Target, a thioesterase domain-containing protein from Bacteria: MTIDPKDIDAHHRGTLTELLGVRFVEASRERVVAEVDIRDQLRTVGGPLHGGTLMALADIVGATATFLNLPPGTTTTTVESKTNFFEAGRDGVVRAESTPLHRGRRTMVWQTRVTDASGRLLAMTVQTQMVLEA
Starting binder, a nanobody: QVQLQESGGGLVQAGGSLRLSCAASGSTVSRYEMGWYRQAPGKQRELVAVIFGTYIEYADSVKGRFTISRDNAKNTVYLQMDSLRPEDTAVYYCNARSFGTGGRLYWGQGTQVTVSS

Folding the sequences together gives this model.
């Protein structure tokens, strides 16, 4: 399954995803990629990109990856999301890439790497999603 | 919050056609993954077709015979069923599934399709 990223962007109209300015670049069962341009409203005091922005970006991308892997007639909820922060994001485009660590019948675990335009790792999130049956 | 109403089911001869409609509340059809499922007596509910944006997927058993489509202005999703077979006899359900954490599943009440030999 490969989804046109513009369809995913349209789905998020009127939500936090749109508010943050997140745009999807790639969406497949194996890999989901999104980007955001750093702007002042996304920064913390003193200038760098807010840690909460990085957390929200990673959460959005990992949840999208989960959705593309859900069995028909199921949905998902987040059980846990943990982010380690390595470097400050200051300018330009920030990119989040989610790839699977585990895709089970009842749970999925995603690693989301968040990088700046030079490829420097800013943060990494591991996120556990539960598969909810109807 | 999301309400789905199927219509268009009925009795049809093998080889015939039917068009199912699913009217949705709100702006569901443009924002959600919409789908058709079916359940025959004594069997589990199975996917028939799904549409999300430009992505469309069909069950192998209906490819080339069924077409899912939508009208965003009418907030309605359709299933055109052609070349119907007795094996297509089932209750057909409309489904909406949202993205994201805490996403919801919504089902219609179902519409009966019966294909006679």
């Amino acid at each position: 399954m490969t989804i046109d990223p513009k369809d995913i962007d349209a789905h998020h109209r009127g939500t936090l995803t749109e508010l943050l300015g997140v745009r999807f670049v790639e969406a497949s069962r194996e890999r989901v990629v999104a980007e955001v341009d750093i702007r002042d409203q996304l920064r913390t005091v003193g200038g760098p990109l807010h840690g909460g922005t990085l957390m929200a970006l990673a959460d959005i991308v990992g949840a999208t990856a989960t959705f593309l892997n859900l069995p028909p007639g199921t949905t998902t909820t987040t059980v846990e999301s943990k982010t380690n922060f390595f470097e400050a994001g200051r300018d330009g485009v920030v990119r989040a890439e989610s790839t699977p660590l585990h895709r089970g019948r009842r749970t999925m675990v995603w690693q989301t790497r968040v990088t700046d335009a030079s490829g420097r790792l800013l943060a990494m999130t591991v996120q556990t999603q539960m598969v909810l049956e109807a | 919050q999301v309400q789905l109403q199927e219509s268009g089911g009925g009795l049809v001869q093998a080889g015939g056609s039917l068009r199912l409609s699913c009217a949705a509340s709100g702006s569901t059809v443009s924002r959600y993954e919409m789908g058709w499922y079916r359940q025959a007596p004594g069997k589990q509910r199975e996917l028939v077709a799904v549409i999300f944006g430009t992505y469309i997927e069909y069950a192998d058993s209906v490819k080339g015979r069924f077409t899912i489509s939508r009208d965003n202005a009418k907030n309605t999703v359709y299933l055109q069923m052609d070349s119907l077979r007795p094996e297509d006899t089932a209750v057909y359900y409309c489904n909406a599934r949202s993205f994201g954490t805490g996403g919801r599943l919504y089902w219609g009440q179902g519409t009966q399709v019966t294909v006679s030999s």

Thioesterases are enzymes that cleave thioester bonds. The site on this one combines two helical stretches, one running through Asp7, Ile8, Ala10, His11 and His12 and the other through Asp59, Ala63, Thr64 and Phe67, with a strand edge at Thr75 to Thr78 and loops that include Met1 to Ile3 and Leu70 to Thr74. Greasy patches, a few acidic side chains and exposed backbone therefore lie close together.

The nanobody, numbered sequentially along its chain, meets this surface with all three of its variable loops, CDR1 to CDR3. In CDR1, Arg31 hydrogen-bonds to the target's His11 and Arg13, while Glu33 lies against Phe67. In CDR2, Phe52 and Tyr55 cover the target's N-terminal residues and Thr54 bonds to Asp7. In CDR3, Arg97 and Phe99 reach Phe67, Thr101 to Gly103 run beside the threonine strand, and Leu105 covers Gly73, Thr74 and Ala134. Framework residues Tyr37 and Leu47 rest on Pro72.

Structures and binding outcomes alike come from a structure prediction model, not from experiments. Each variant is compared with the reference, which is the best design so far: at first the starting binder, and afterwards any variant predicted to beat it.

The first variant carries Leu105→Phe, near the end of CDR3. This replacement probably impairs binding, so the reference stays as it is. Leu105 touches the target's Gly73, Thr74 and Ala134, and Phe105 is modelled against the same three residues. The contacts do not explain the loss; the larger aromatic ring may simply fit less comfortably there.

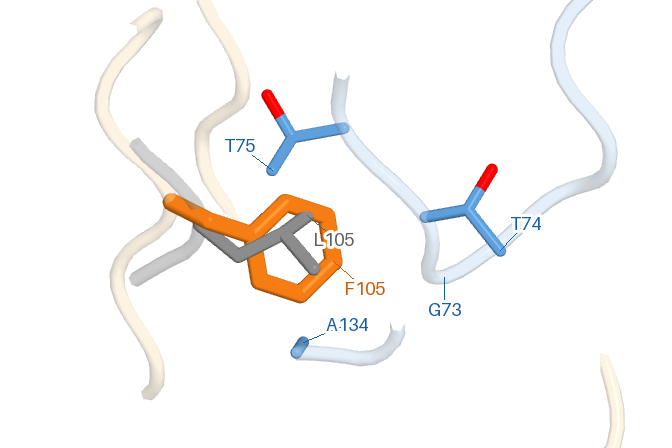
Leu105→Phe, with the old side chain in gray, the new one in orange and the target's Gly73, Thr74, Thr75 and Ala134 in blue. These views use one predicted model apiece and draw its polar contacts as dashes; the text goes by what most predictions agree on, which may be fewer bonds.

The next variant combines Tyr55→Phe in CDR2 with Ser98→Thr in CDR3. Relative to the reference, the pair is predicted to make the interaction neither stronger nor weaker, and it is not carried forward. Phe55 keeps Tyr55's place against the target's Met1 and Ile3, and residue 98 stays at the margin, near Phe67. Tyr55's hydroxyl makes no listed bond to the target, so its removal plausibly costs little.

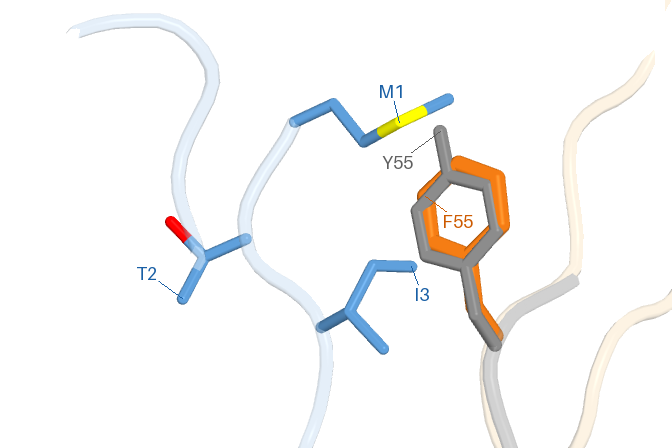
Tyr55→Phe beside the target's Met1, Thr2 and Ile3.

Three replacements come together next: Phe52→Leu and Glu57→Gln in CDR2, and Gly102→Tyr in CDR3. Predicted binding by this variant resembles that of the reference, which is kept. Leu52 holds on to the target's His11 but gives up Ile3 and Ile8, as might be expected of a smaller side chain. Tyr102 loses Gly102's backbone pairing with Thr76, while neighboring CDR3 residues exchange old strand bonds for new ones at Thr75 and Thr77. Gains and losses may offset each other, but the individual effects cannot be separated.

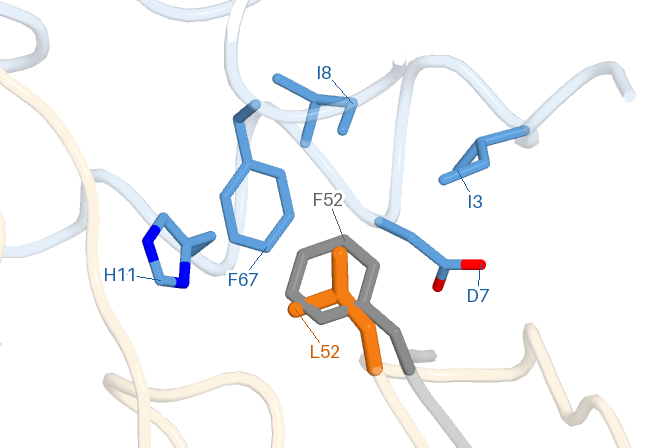
Phe52→Leu, with the target's Ile3, Asp7, Ile8, His11 and Phe67.

The following variant joins Tyr55→Phe to two CDR3 replacements, Gly100→Arg and Gly102→Arg. The predicted verdict is greatly reduced binding, and the reference stands. Phe55 still covers the target's Met1 and Ile3. Arg102 keeps the backbone bond to Thr76 and even adds a side-chain bond to Thr77, so the contacts listed do not account for the drop. One possibility is that two large, charged side chains are hard to accommodate where glycines sat, though the trio does not show which replacement matters most.

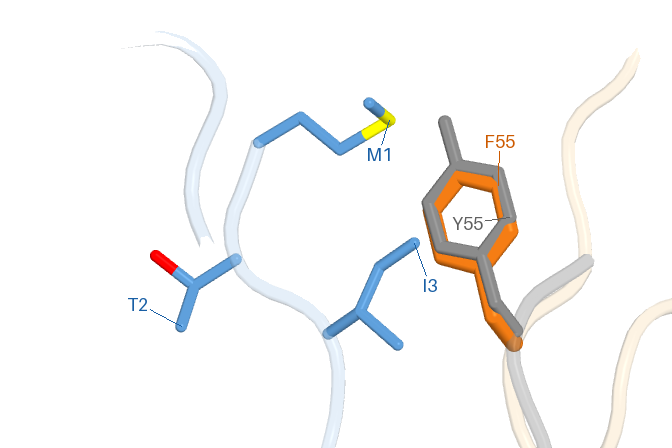
Tyr55→Phe, as found in the variant with two new arginines, near the target's Met1, Thr2 and Ile3.

Now Glu33→Gln in CDR1 is combined with Phe99→Ile and Leu105→Asn in CDR3. The three replacements together probably impair binding, and none is kept. Gln33 still lies against the target's Phe67. Ile99 touches His12 and Phe67 but no longer Ile8, His11 or Thr64. Asn105 bonds to the backbone of Gly73 yet loses its cover over Thr74 and Ala134. Putting a polar side chain in leucine's greasy position may contribute, but the variant cannot assign the blame.

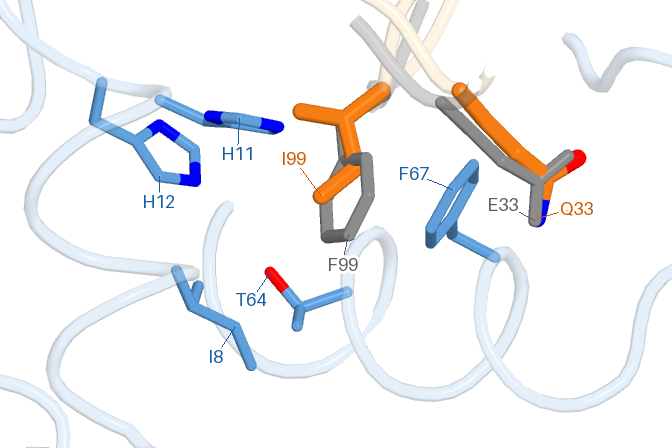
Phe99→Ile and Glu33→Gln, with the target's Ile8, His11, His12, Thr64 and Phe67.

Two CDR3 glycines change in the next variant, Gly100→Arg and Gly103→Asp. Relative to the reference, the pair is predicted to make the interaction weaker, so the reference is unchanged. Gly100 lies near the target's Ala63 and Thr76, whereas Arg100 finds no lasting partner. Asp103 retains the backbone bond to Thr75. A long charged side chain that gains no contact is a plausible burden, but the effect of Asp103 is not separated from it.

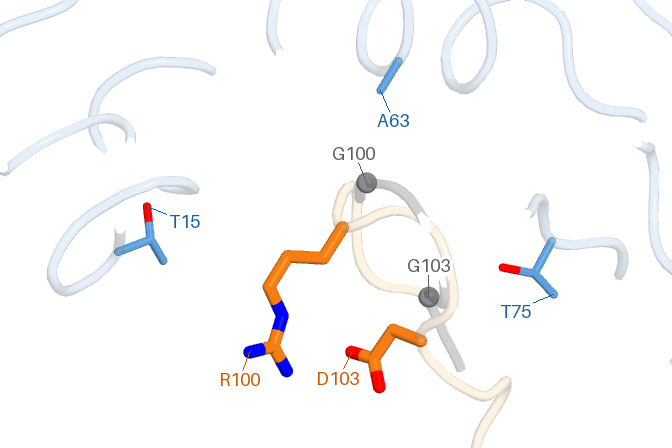
Gly103→Asp and Gly100→Arg, with the target's Thr15, Ala63 and Thr75.

Thr101→Asp, in the middle of CDR3, is tested alone. Predicted binding by this variant resembles that of the reference, which remains in place. Thr101 bonds through its side chain to the target's Thr78. Asp101 keeps that bond, adds one to Thr78's backbone and touches Thr77, but it also brings a negative charge close to the target's Asp59. That repulsion may cancel what the extra contacts offer.

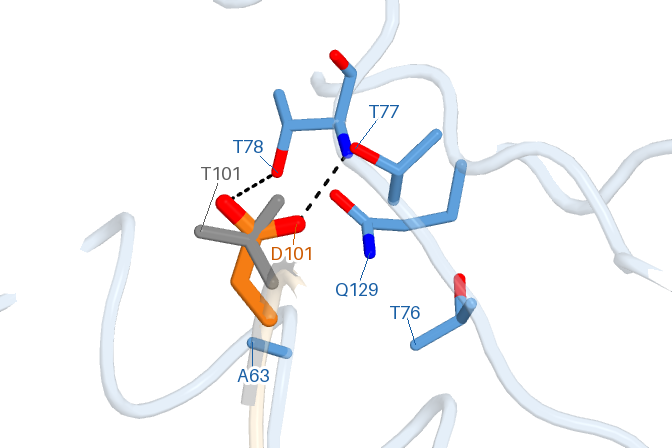
Thr101→Asp, surrounded by the target's Ala63, Thr76, Thr77, Thr78 and Gln129.

The next variant pairs Ser30→Gly in CDR1 with Arg97→Tyr in CDR3. The predicted verdict is greatly reduced binding, and both replacements are dropped. Ser30 has no lasting contact with the target, while Arg97 lies on Phe67 and bonds through its side chain to the backbone of Pro71 and Thr74. The new complex is modelled too uncertainly for its contacts to be read. Tyrosine lacks arginine's charge and its several hydrogen-bonding groups, which may matter here, although the two replacements were not tested apart.

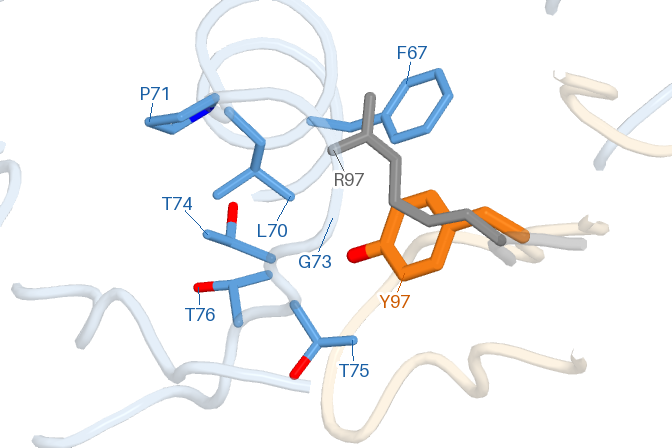
Arg97→Tyr, with the target's Phe67, Leu70, Pro71, Gly73, Thr74, Thr75 and Thr76.

Thr54→Tyr, in CDR2, is a single replacement. It probably impairs binding, and the reference is retained. Thr54 makes both a backbone and a side-chain bond to the target's Asp7. Tyr54 preserves the backbone bond and rests on Asp7, but the side-chain bond is gone. Elsewhere, Thr101 loses its bond to Thr78 and Leu105 its contact with Thr74. The small hydroxyl side chain appears better suited to Asp7 than the bulky ring.

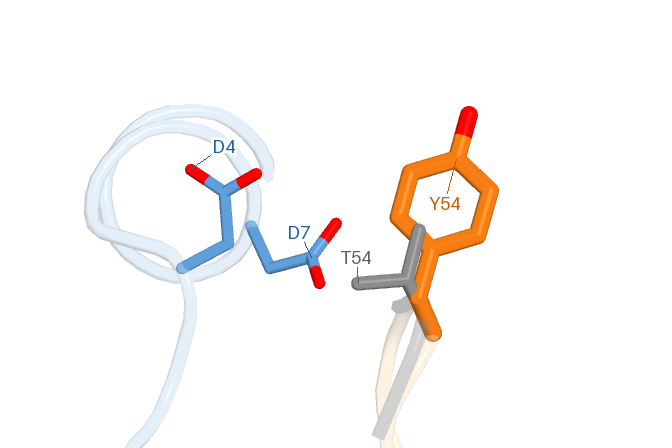
Thr54→Tyr beside the target's Asp4 and Asp7.

Phe99→Ile, in CDR3, now appears on its own. Relative to the reference, it is predicted to make the interaction stronger, so Ile99 is carried forward in a new reference. Phe99 sits among the target's Ile8, His11, Thr64 and Phe67. Ile99 keeps the contacts with Ile8, His11 and Phe67, adds His12, and bonds to His11 through its backbone. A compact aliphatic side chain seems to suit this greasy pocket. The earlier trio containing Ile99 was predicted to be weaker, which points to its partners or to the combination.

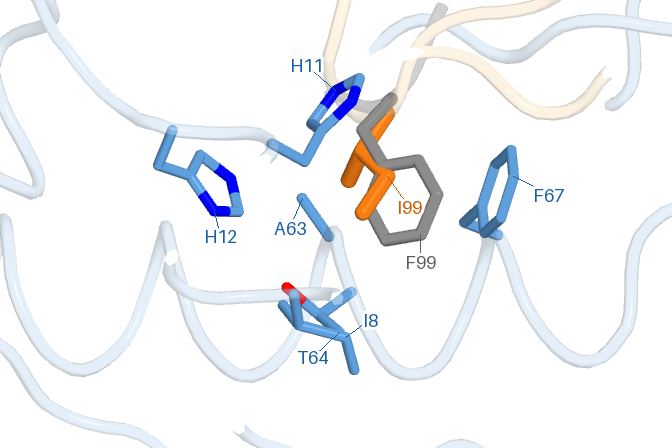
Phe99→Ile, with the target's Ile8, His11, His12, Ala63, Thr64 and Phe67.

On this reference, Gly53→Arg in CDR2 is combined with Leu105→Glu in CDR3. Predicted binding by the variant trails that of the reference by a wide margin, and neither replacement is kept. Gly53 is only near the target's Asp7, while Leu105 covers Gly73, Thr74, Thr75 and Ala134. The new complex is not modelled confidently enough to show what replaces those contacts. Placing a charge where leucine made greasy contact is a likely problem, but Arg53 changed at the same time.

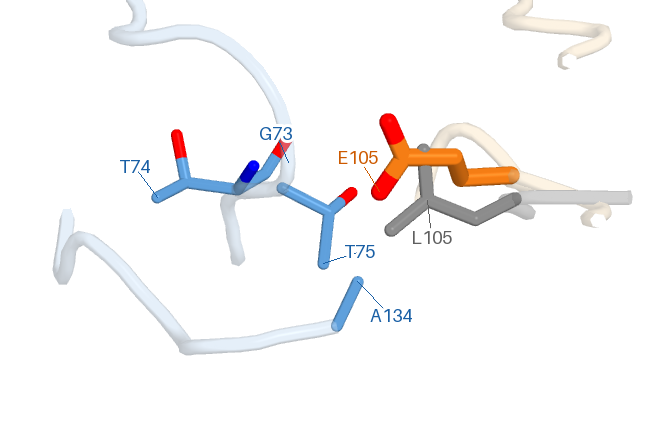
Leu105→Glu, with the target's Gly73, Thr74, Thr75 and Ala134.

Thr54→Asp in CDR2 and Ile99→Leu in CDR3 form the next pair. The predicted verdict is reduced binding, and the reference does not change. Asp54 keeps the backbone bond to the target's Asp7 but sets a second negative charge beside it, a plausible source of repulsion. Leu99 still bonds to His11 and touches His12 and Phe67, but loses Ile8. The pair leaves open how much each replacement costs.

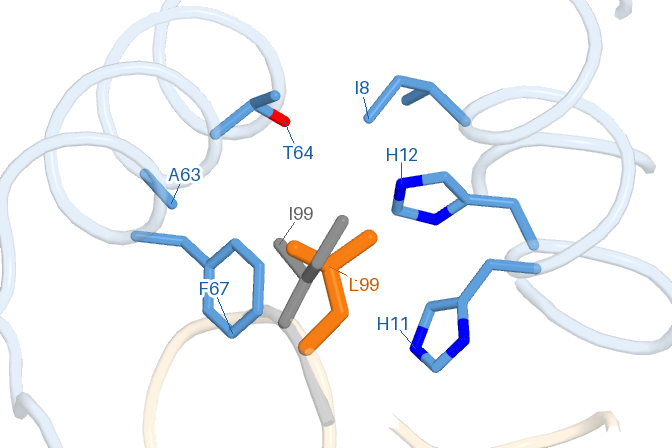
Ile99→Leu, with the target's Ile8, His11, His12, Ala63, Thr64 and Phe67.

The next variant makes two small CDR3 replacements, Thr101→Ser and Gly103→Ala. Together they probably improve binding, and both join Ile99 in the new reference. Ser101 reproduces Thr101's contacts with the target's Thr77 and Thr78, and residue 103 stays near Thr75 and Thr76. The contacts therefore do not explain the gain, nor can it be divided between the two. What can be said is that both replacements are modest in size and add no charge beside the strand.

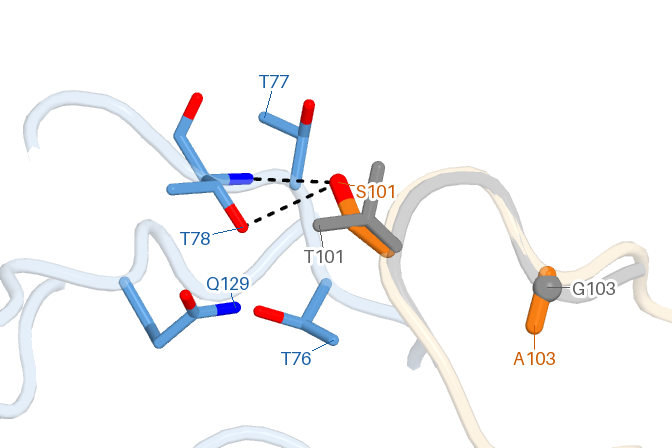
Thr101→Ser and Gly103→Ala along the target's Thr76, Thr77, Thr78 and Gln129.

Gly53→Arg returns, this time with Ser98→Tyr in CDR3. Relative to the reference, the pair is predicted to make the interaction much weaker, and it is set aside. Arg53 now rests on the target's Asp7 and Ala10, while Tyr98, like Ser98, stays at the fringe near His11 and Phe67. Arg31 loses its side-chain bond to His11's backbone. That lost bond may contribute, but it hardly seems enough to explain so large a drop.

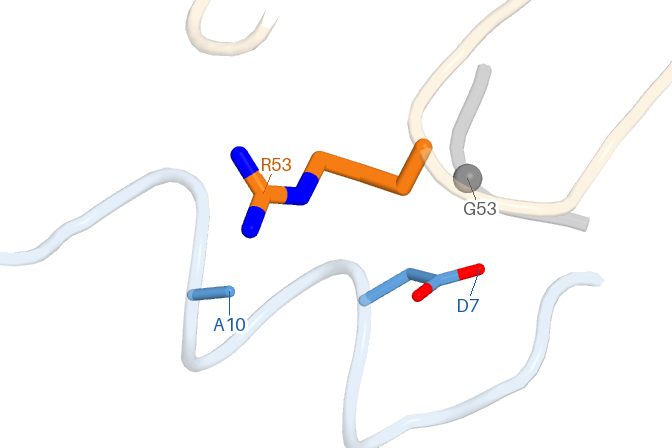
Gly53→Arg, in the variant that also carries Tyr98, near the target's Asp7 and Ala10.

Three CDR3 replacements follow: Ser98→Gly, Ile99→Phe and Leu105→Gln. Predicted binding by this variant trails that of the reference by a wide margin, so Ser98, Ile99 and Leu105 all remain. Phe99 recovers Ile8 and still touches the target's His11, Thr64 and Phe67, but loses His12. Gln105 bonds to Gly73's backbone while giving up Thr74 and Ala134. Replacing greasy leucine with a polar side chain may hurt, as may undoing Ile99, but the shares remain unknown.

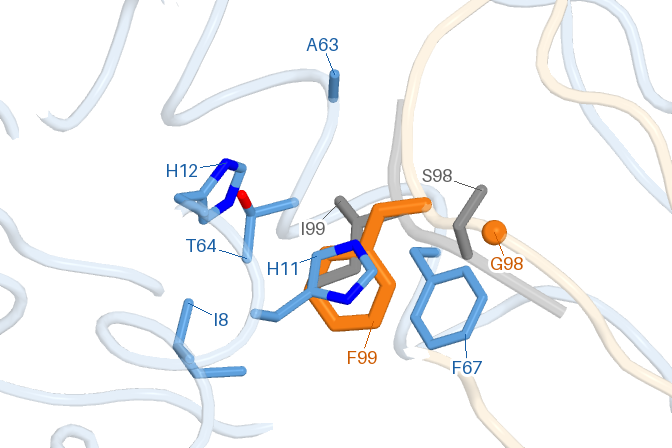
Ile99→Phe and Ser98→Gly, with the target's Ile8, His11, His12, Ala63, Thr64 and Phe67.

Next come Gly53→Arg in CDR2 with Gly102→Asn and Leu105→Glu in CDR3. The predicted verdict is greatly reduced binding, and the reference is untouched. In the reference, Gly102 pairs backbone to backbone with the target's Thr76, and Leu105 covers the loop and strand residues from Gly73 to Thr75 as well as Ala134. None of the three new side chains is placed confidently. Glu105 again puts a charge in a greasy position, a reasonable suspect but not an isolated one.

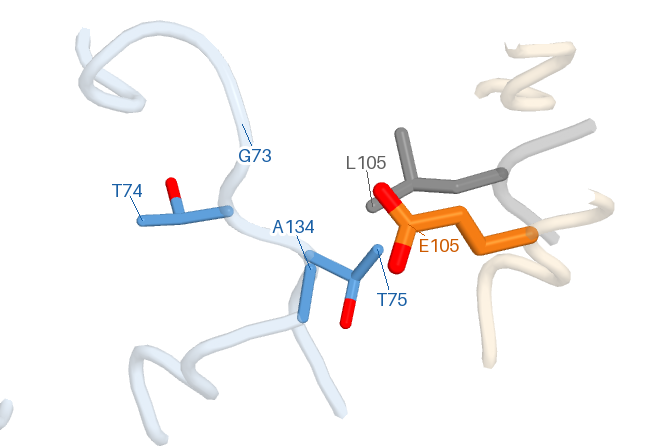
Leu105→Glu, in the variant that also carries Arg53 and Asn102, with the target's Gly73, Thr74, Thr75 and Ala134.

Gly53→Arg is then examined by itself. It probably impairs binding, and Gly53 stays in the reference. Arg53 lies on the target's Asp7 and Ala10, and Thr54 also settles on Asp7, but Arg31 loses its bond to His11's backbone. Opposite charges at residue 53 and Asp7 would be expected to attract, so charge alone does not predict the result. The lost Arg31 bond may be part of the price.

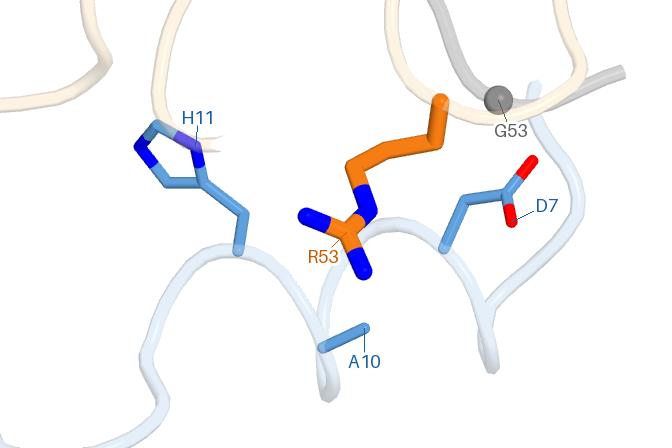
Gly53→Arg, with the target's Asp7, Ala10 and His11.

The last variant unites Gly53→Arg, Ser98→Tyr and Gly102→Asn. Relative to the reference, the trio is predicted to make the interaction stronger, and all three replacements are carried forward. Arg53 rests on the target's Asp7, and Tyr98 remains peripheral. Asn102 gives up Gly102's backbone pairing with Thr76, but its side chain bonds to Thr77 and Thr78, and Ser101 gains a bond to Asp59. Arg53 and Tyr98 without Asn102 were predicted to be much weaker, so Asn102 makes the difference in this setting, probably through its polar side chain.

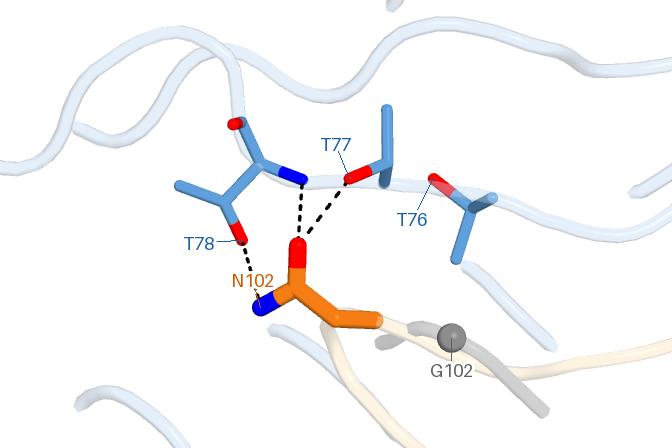
Gly102→Asn beside the target's Thr76, Thr77 and Thr78.

This variant is the best design overall, and it is predicted to bind far better than the starting binder. It carries Arg53, Tyr98, Ile99, Ser101, Asn102 and Ala103.

Final binder: QVQLQESGGGLVQAGGSLRLSCAASGSTVSRYEMGWYRQAPGKQRELVAVIFRTYIEYADSVKGRFTISRDNAKNTVYLQMDSLRPEDTAVYYCNARYIGSNARLYWGQGTQVTVSS

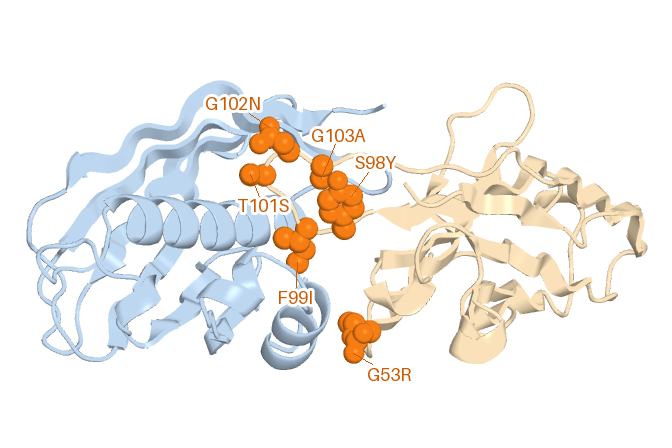
The whole final complex, with the target in pale blue, the binder in pale orange and the side chains that differ from the start shown as orange spheres.

Taken together, the predictions favor a binder that fills the target's greasy helical pocket, follows its threonine strand with small or polar side chains, and covers the neighboring loop with leucine. Position 99 has the clearest lesson: isoleucine does better than phenylalanine among His11, Thr64 and Phe67, while leucine appeared only in a weaker pair. At 105, leucine is the side chain to keep. Phenylalanine alone was weaker, and asparagine, glutamine and glutamate appeared only in losing combinations.

Along the strand, position 102 depends on its surroundings. Asparagine helps alongside Arg53 and Tyr98 but did not rescue the variant with Glu105, and arginine appeared only in a much weaker trio. Serine at 101 and alanine at 103 are favored as a pair, while aspartate at 101 brought no gain. Arginine at 100 is best avoided, though both variants that carried it had other changes.

Near Asp7, threonine at 54 is the safest choice: tyrosine was weaker alone, and aspartate was weaker in a pair. Arginine at 53 looks tempting beside that acid, yet it was weaker alone and belongs to a better design only together with Tyr98 and Asn102. Arg97 is worth keeping for its bonds to the loop backbone, although its one replacement was tested alongside another change. The wider caution is that a new contact, even one between opposite charges, does not guarantee a better predicted binder.